Side-chain swaps in a nanobody against a polymer-forming cytoskeletal protein

The starting design is a 116-residue nanobody (VHH) that sits against a polymer-forming cytoskeletal protein from Methanomicrobia, using all three CDR loops and part of its framework. All structures and binding changes here are computed, and none is confirmed by measurement.

Target: MTDIYIDGDVALNHGSAGLGSSEEPGSIQINGDLELWNGARNIYGDVYVAGNFSLKDARIHGNVYVDGNLTLGWTPWIADDAHIYYTGNISKPDNYNAGILAKCIHQETVPEVEMPDQEIPSTKSADWYAARGYDPSGDLTSNMKVFADSYSSTSWRETATNVTIIASTGDITITGMGGTGVTGVFFAPNGKVTFSGQFLEGVVIARDGFFVTSGGTAVTFRNIEEYISDPDDYPF

Starting design: QLQLVESGGGLVQAGGSMRLSCAASGSLENYDVGWHRQAPGKQRELVAAIGREMTFYDDSVKGRFTISRDNTKNTVYLQMNSLKVEDTAVYYCARARSPDTEFQYWGQGTQVTVSS

The predicted pose of the binder on its target:
């Protein structure tokens, strides 16, 4: 099972970045608001939202549990055996569709978001990163290892694979990729991760959320073992 | 102000086909456009919609109706195949103001009558 944990808001407003694994669906735990508005994307697995859920352009394959308000647009797709349970209010267009509404069920309570027992890890010491070849900066390129207060790459770059980017106090921003993408480990324990490009694949850990700001983006979450084989070398 | 004009309705025998058009006085690109219908004694409801990249179809019309758009003509179409008597309704097209669905623009409606 592929479980996804996001401690913060998620907004997917322009693109096809999905959540979850079609092959090994697990749970998607969002300790914040979830917005799936413009785009075309698949959401695989059961989704738990601690805040409000806005749904228009997504294919919902599993159940959704919303501890907050539900907002609907005209074009969601919800699997025949899937339901959206919500505790707050529902907002929808006038003259909506009875079939979609029949899948949205108001309840007094929903299952709570279950974040991992462990908190977001702390960074290692600066000396730890230096000893393992992490640089304090650098243009986005394959196999790079960066440890910095924050990281920003906003110019077009070639696809960069197997990167490890640690932002100790601030954000990771990778935009301007266009038709290229990134794979690797993205760790912002005190900030957010923002991406725009064709794809992002790997490990994302961010306190303040993960945001995809481009259309047609594919997002695939992986286990850290696929990028770092020795647990003693995990950068958190 | 945006105006929407539906056309293409009329009388058709069950099993037949019909194509409805919704012509707009302004751009429909990047907006959600829906076809709604109101059968006698029923509430008006959304039966098909087209967003930027996704479509929606009510289960009762899925596989029989196809919504499409031509942005160069500011027109959205509803191709209705294998029509049934229960498809008899006034069909309305509407455009939702994105990203907020609060302000919808509606056409005047076109009657579709399916006879057995």
């Amino acid at each position: 099972m592929t479980d996804i944990y996001i401690d913060g808001d998620v907004a997917l407003n322009h693109g096809s970045a999905g959540l979850g694994s079609s092959e090994e669906p697990g749970s998607i735990q969002i300790n914040g608001d979830l917005e799936l508005w413009n785009g075309a994307r698949n959401i695989y697995g059961d989704v738990y939202v601690a805040g409000n859920f806005s749904l228009k352009d997504a294919r919902i394959h599993g159940n959704v549990y919303v501890d907050g308000n539900l907002t609907l647009g005209w074009t969601p797709w919800i699997a025949d055996d899937a339901h959206i349970y919500y505790t707050g209010n529902i907002s929808k267009p006038d003259n909506y569709n009875a079939g979609i509404l029949a899948k949205c069920i108001h309840q007094e309570t929903v299952p709570e978001v279950e974040m991992p027992d462990q908190e977001i890890p702390s960074t290692k010491s600066a000396d730890w990163y230096a000893a393992r070849g992490y640089d304090p900066s650098g243009d986005l390129t394959s196999n790079m290892k960066v440890f910095a207060d924050s990281y920003s790459s906003t110019s077009w770059r070639e696809t960069a694979t197997n990167v490890t980017i640690i932002a100790s106090t601030g954000d990771i921003t990778i935009t301007g990729m266009g038709g290229t993408g990134v794979t690797g480990v993205f760790f912002a324990p005190n900030g957010k991760v923002t991406f725009s490009g064709q794809f992002l694949e790997g490990v994302v850990i961010a306190r303040d959320g993960f945001f995809v700001t481009s259309g047609g983006t594919a997002v695939t979450f992986r286990n850290i073992e696929e990028y770092i084989s020795d647990p003693d070398d995990y950068p958190f | 102000q945006l105006q929407l004009v539906e056309s293409g309705g009329g009388l058709v025998q069950a099993g037949g086909s019909m194509r409805l058009s919704c012509a707009a006085s302004g751009s429909l690109e990047n907006y959600d456009v829906g076809w709604h219908r109101q059968a006698p004694g029923k509430q008006r409801e959304l039966v098909a919609a087209i967003g930027r990249e996704m479509t929606f179809y009510d289960d009762s019309v899925k596989g029989r109706f196809t919504i499409s758009r031509d942005n160069t003509k500011n027109t959205v179409y509803l191709q209705m195949n294998s029509l049934k008597v229960e498809d008899t309704a006034v069909y309305y097209c509407a455009r939702a103001r994105s990203p907020d669905t609060e302000f919808q623009y509606w056409g005047q409606g076109t009657q579709v009558t399916v006879s057995s």

Numbering runs sequentially along each chain, without an antibody scheme. The interface centres on target W74, a loop tryptophan surrounded by binder D32, H36, L46, A49, A94, A96 and Q104. Beside it, the binder's framework hydrogen-bonds to the target loop spanning N95 to N97. Each step is compared with the baseline, the best design so far.

Binder E53, in CDR2, rests against target G39 and A40. Is binding preserved in the E53N variant?

Prediction: No, it's greatly reduced, and the baseline stands. The variant has no reliable modelled position on the target. Asparagine is shorter than glutamate and uncharged, so either reach or charge may matter here.

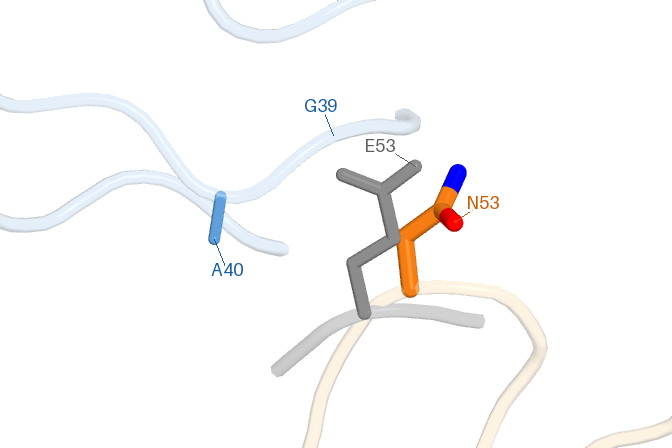
E53N beside target G39 and A40, with the old side chain gray, the new one orange and target residues blue. Dashes in these pictures mark polar contacts in a single prediction; the description keeps to bonds found in a majority of the models.

Binder M54, in CDR2, lies across target A40, D57, A58 and R59, while T101 in CDR3 meets target P93. Is M54E/T101I an upgrade over the baseline for binding?

Prediction: No, it's a large downgrade, and both swaps are dropped. No dependable complex emerges. Glutamate may be repelled by target D57, although this step cannot separate the two swaps.

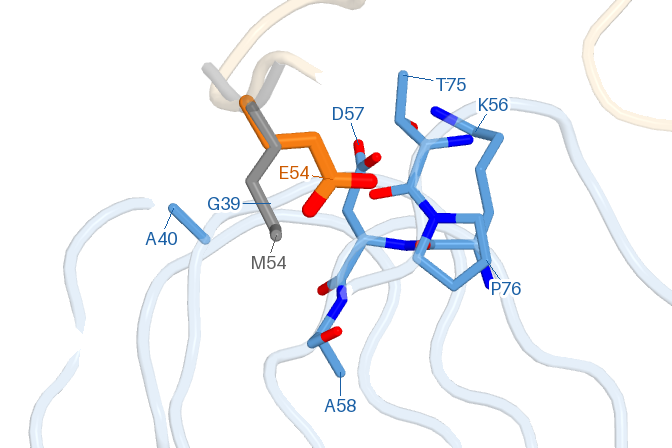
M54E overlaid on the baseline pose, near target A40, K56, D57 and A58.

Binder D32, in CDR1, forms a salt bridge with target K56 and touches target W74. Will D32L let the binder engage the target more strongly?

Prediction: No, far less strongly, so D32 stays. The variant's placement is uncertain. Leucine is similar in shape to aspartate but cannot pair with lysine's charge, which likely explains the loss.

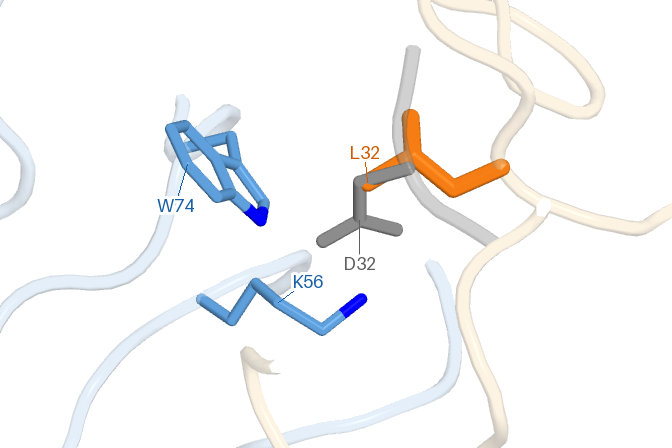
D32L with target K56 and W74.

Binder F56, in CDR2, nestles against target T75, N97 and the helix residue I100. Is binding preserved in the F56L variant?

Prediction: No, it's sharply reduced, and F56 is retained. No convincing bound arrangement is found. Since leucine is also hydrophobic, the site seems to need the breadth of the flat aromatic ring.

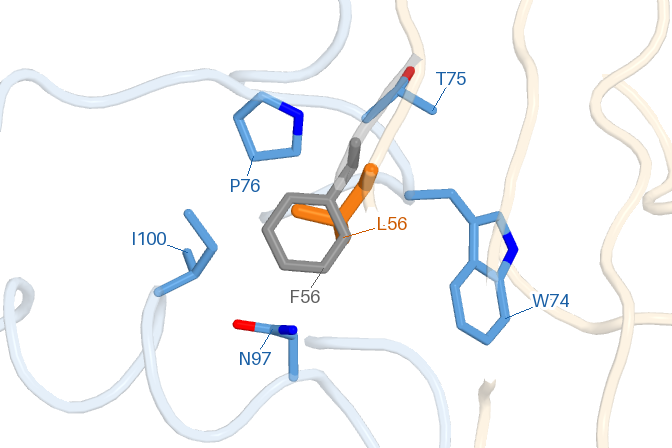
F56L among target W74, T75, P76, N97 and I100.

Binder A94, at the base of CDR3, touches target W74. Is A94Y an upgrade for binding?

Prediction: No, it's a steep downgrade, and the baseline holds. The binder cannot be placed with confidence. A tyrosine ring probably overfills the space that a methyl group occupies beside the tryptophan.

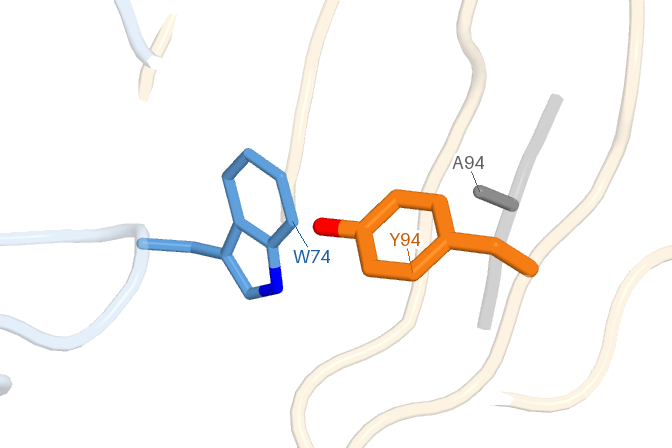
A94Y next to target W74.

Binder M54 spans target A40, D57 and the strand residues A58 and R59. Will M54A let the binder engage the target more strongly?

Prediction: No, less strongly, so methionine stays. Alanine keeps only the contact with target D57, suggesting that a long, flexible side chain is needed to cover this patch.

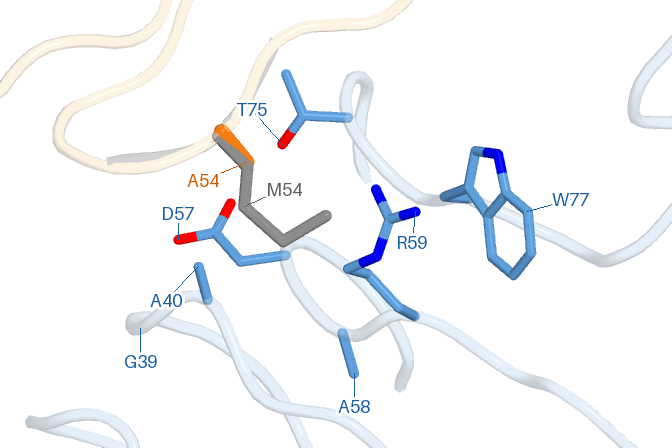
M54A with target A40, D57, A58 and R59.

In the binder's CDR3, A96 leans on target W74, and E102 has no steady target contact. Is binding preserved in the A96P/E102R variant?

Prediction: Preserved and improved, making this the new baseline. P96 still meets target W74, and the backbone of R102 hydrogen-bonds to that of target D94. Elsewhere, binder E53 gains a hydrogen bond to the backbone of target A40. Proline may stiffen the loop, and arginine may suit the acidic neighbour better than glutamate does, but neither swap can be credited alone.

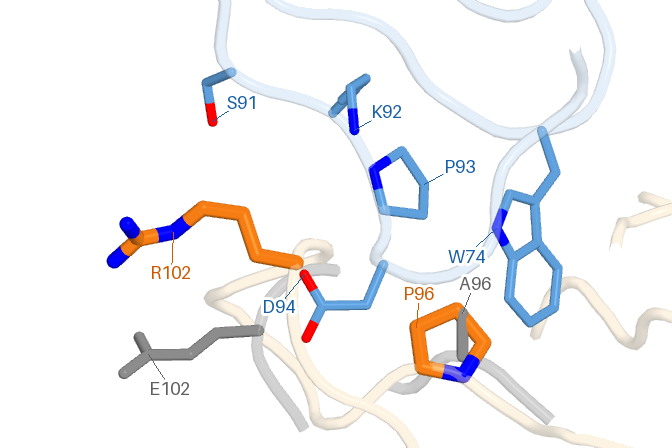
A96P/E102R near target W74, K92, P93 and D94.

Binder G34, in CDR1, grazes target W74, and binder T101 now only brushes target P93. Is G34I/T101F an upgrade over the baseline?

Prediction: No, it's a downgrade, and neither swap is kept. I34 presses on target W74, and F101 reaches target T71, K92 and P93. However, target N95 loses its packing with binder H36 and R44 and its backbone hydrogen bond with binder L46. The added bulk may shift the binder, trading valuable framework contacts for lesser ones.

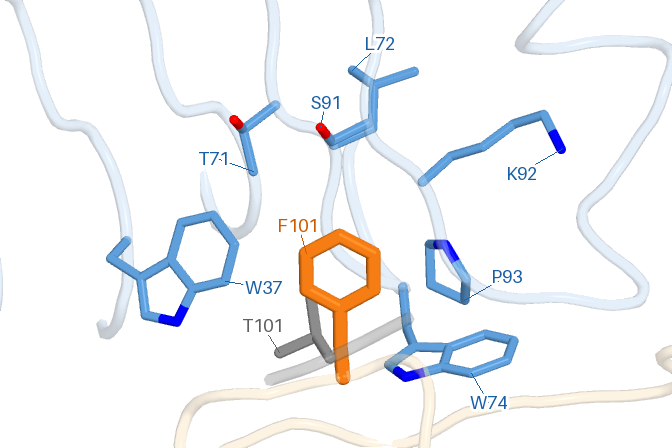
T101F near target T71, K92 and P93.

Binder E53 now touches target G39 and hydrogen-bonds to the backbone of target A40. Will E53T let the binder engage the target more strongly?

Prediction: No, much less strongly, and E53 remains. No trustworthy pose results. Threonine, like asparagine, is short and neutral, again pointing to glutamate's length or charge.

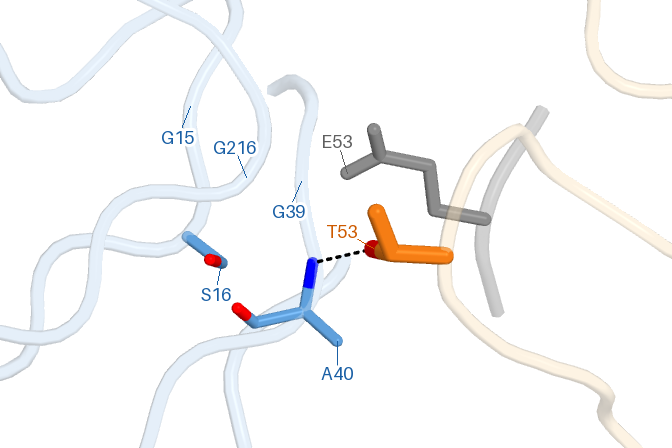
E53T with target G15, S16, G39 and A40.

Binder G51, in CDR2, makes only glancing contact with target T75. Is binding preserved in the G51S variant?

Prediction: Preserved and improved, so S51 joins the baseline. Serine hydrogen-bonds to target D57 and fits against target T75. It appears to fill a small gap while giving the carboxylate a hydroxyl partner.

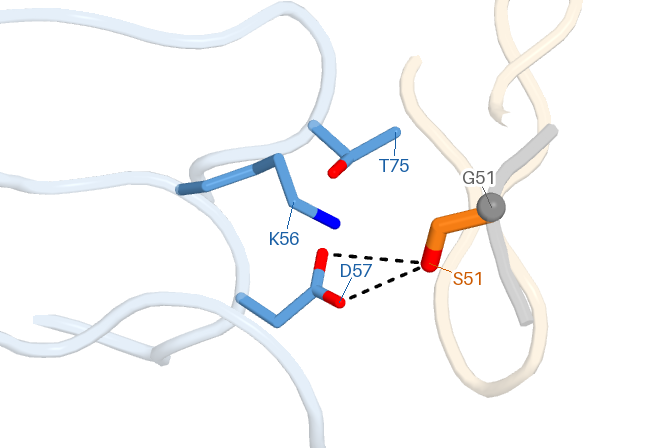
G51S beside target K56, D57 and T75.

Binder V33, in CDR1, skims target W74, while A49 in CDR2 sits against the same residue. Is V33L/A49Q an upgrade for binding?

Prediction: No, it's a major downgrade, and the pair is discarded. The complex cannot be modelled reliably. Both side chains grow, so crowding of the tryptophan is plausible, though either swap could be responsible.

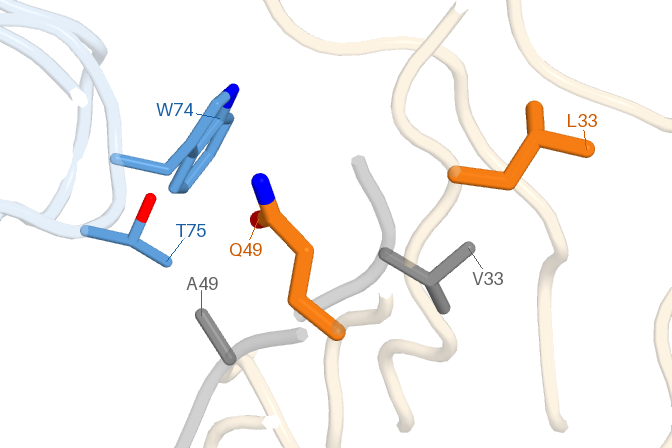
V33L/A49Q with target W74 and T75.

Binder M54 still covers target A40, D57, A58 and R59. Will M54G let the binder engage the target more strongly?

Prediction: No, far less strongly, leaving the baseline unchanged. There is no clear binding position. Glycine removes even the methyl group that alanine offers and may also loosen CDR2.

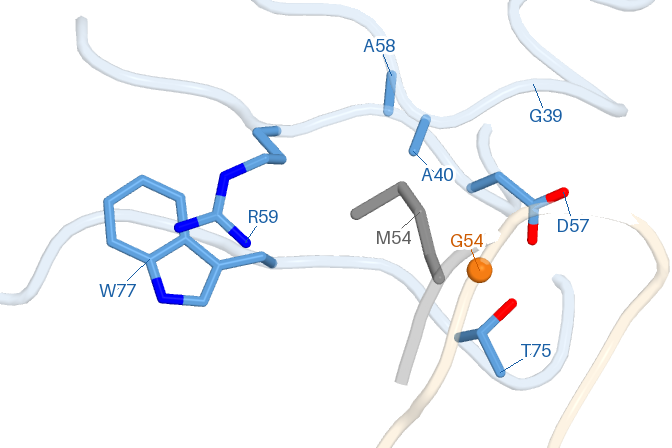
M54G near target A40, D57, A58 and R59.

Binder A49 has target W74 as its packing partner. Is binding preserved in the A49I variant?

Prediction: No, it's heavily reduced, and A49 stays. The variant finds no credible fit. Hydrophobic isoleucine fares badly, as does the pair containing polar glutamine, so the limit here is probably size.

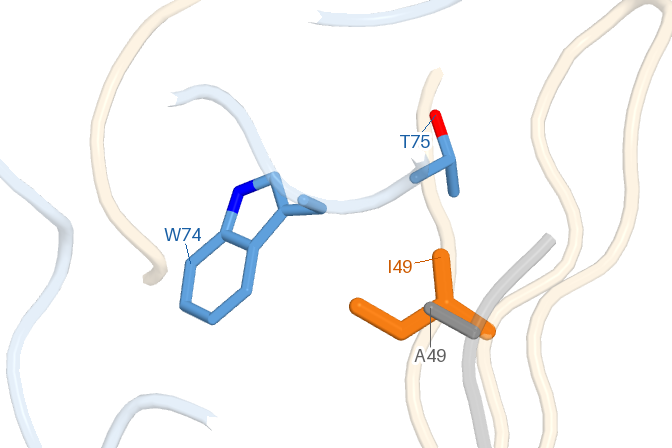
A49I beside target W74 and T75.

Binder F103, in CDR3, only just reaches target D94. Is F103L an upgrade over the baseline?

Prediction: Yes, it's an upgrade, and L103 is carried forward. Leucine has the same marginal contact with target D94, so the contacts do not explain the gain.

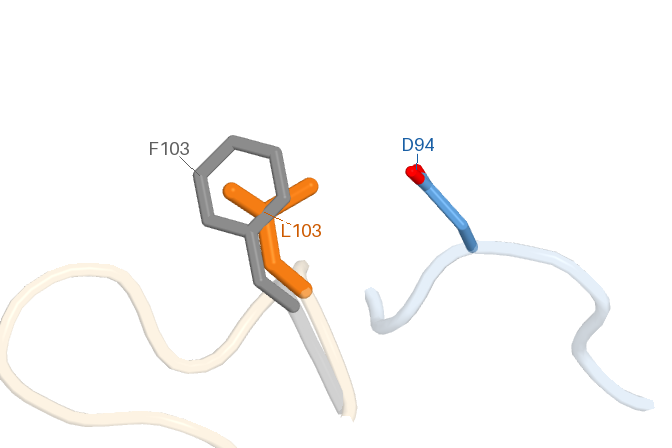
F103L next to target D94.

Binder D32 pairs with target K56 and touches target W74, while binder R102 bonds backbone to backbone with target D94. Will D32W/R102H let the binder engage the target more strongly?

Prediction: No, much less strongly, and neither swap is adopted. The bound position is left unresolved. Tryptophan, like leucine, cannot form the salt bridge, which is a likely cause, but histidine may contribute too.

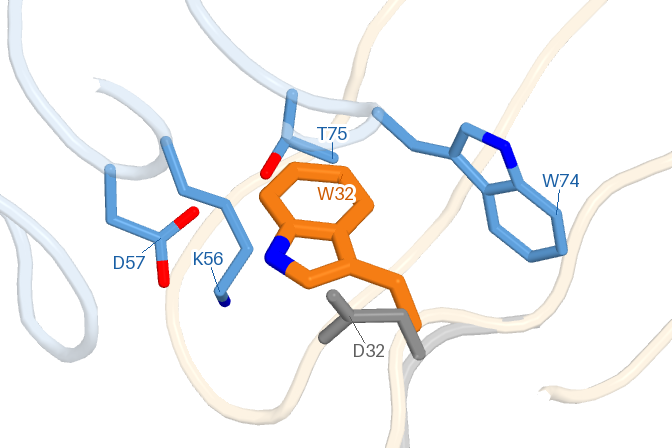
D32W overlaid on the baseline pose, with target K56, D57, W74 and T75.

The best design overall carries G51S/A96P/E102R/F103L. It is predicted to bind far better than the start, with a confidently modelled interface.

Final design: QLQLVESGGGLVQAGGSMRLSCAASGSLENYDVGWHRQAPGKQRELVAAISREMTFYDDSVKGRFTISRDNTKNTVYLQMNSLKVEDTAVYYCARPRSPDTRLQYWGQGTQVTVSS

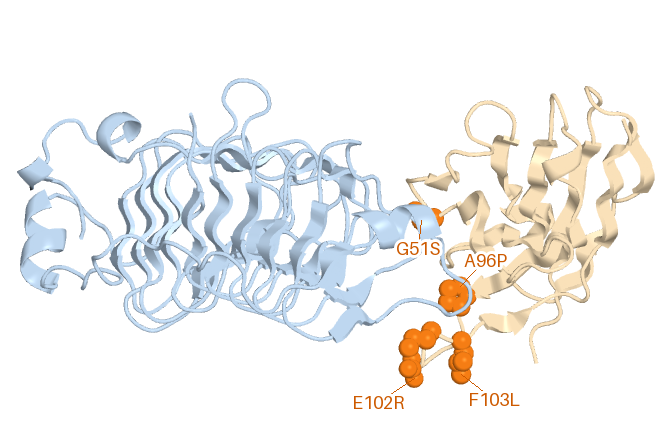
The whole final complex, with the target pale blue, the binder pale orange and the side chains that differ from the start as orange spheres.

The predictions favor a binder that encloses target W74 without crowding it, using D32, H36, L46, A49, P96 and Q104. They also favor keeping the framework, especially binder H36, R44 and L46, against the target loop from N95 to N97.

Around that core, the preferred binder side chains are aspartate at 32 for target K56, a small hydrogen-bonding serine at 51 for target D57, and glutamate at 53 for the backbone of target A40. A long methionine at 54 covers the target strand, and an aromatic ring at 56 meets target T75, N97 and I100. In CDR3, P96 and R102 are favored as a pair, and L103 for reasons that remain unclear.

The predictions argue against enlarging binder positions 49 or 94, replacing the acids at 32 or 53, and trimming 54 or 56. Added bulk that makes new contacts while the framework loses its hold on target N95 is also expected to weaken binding.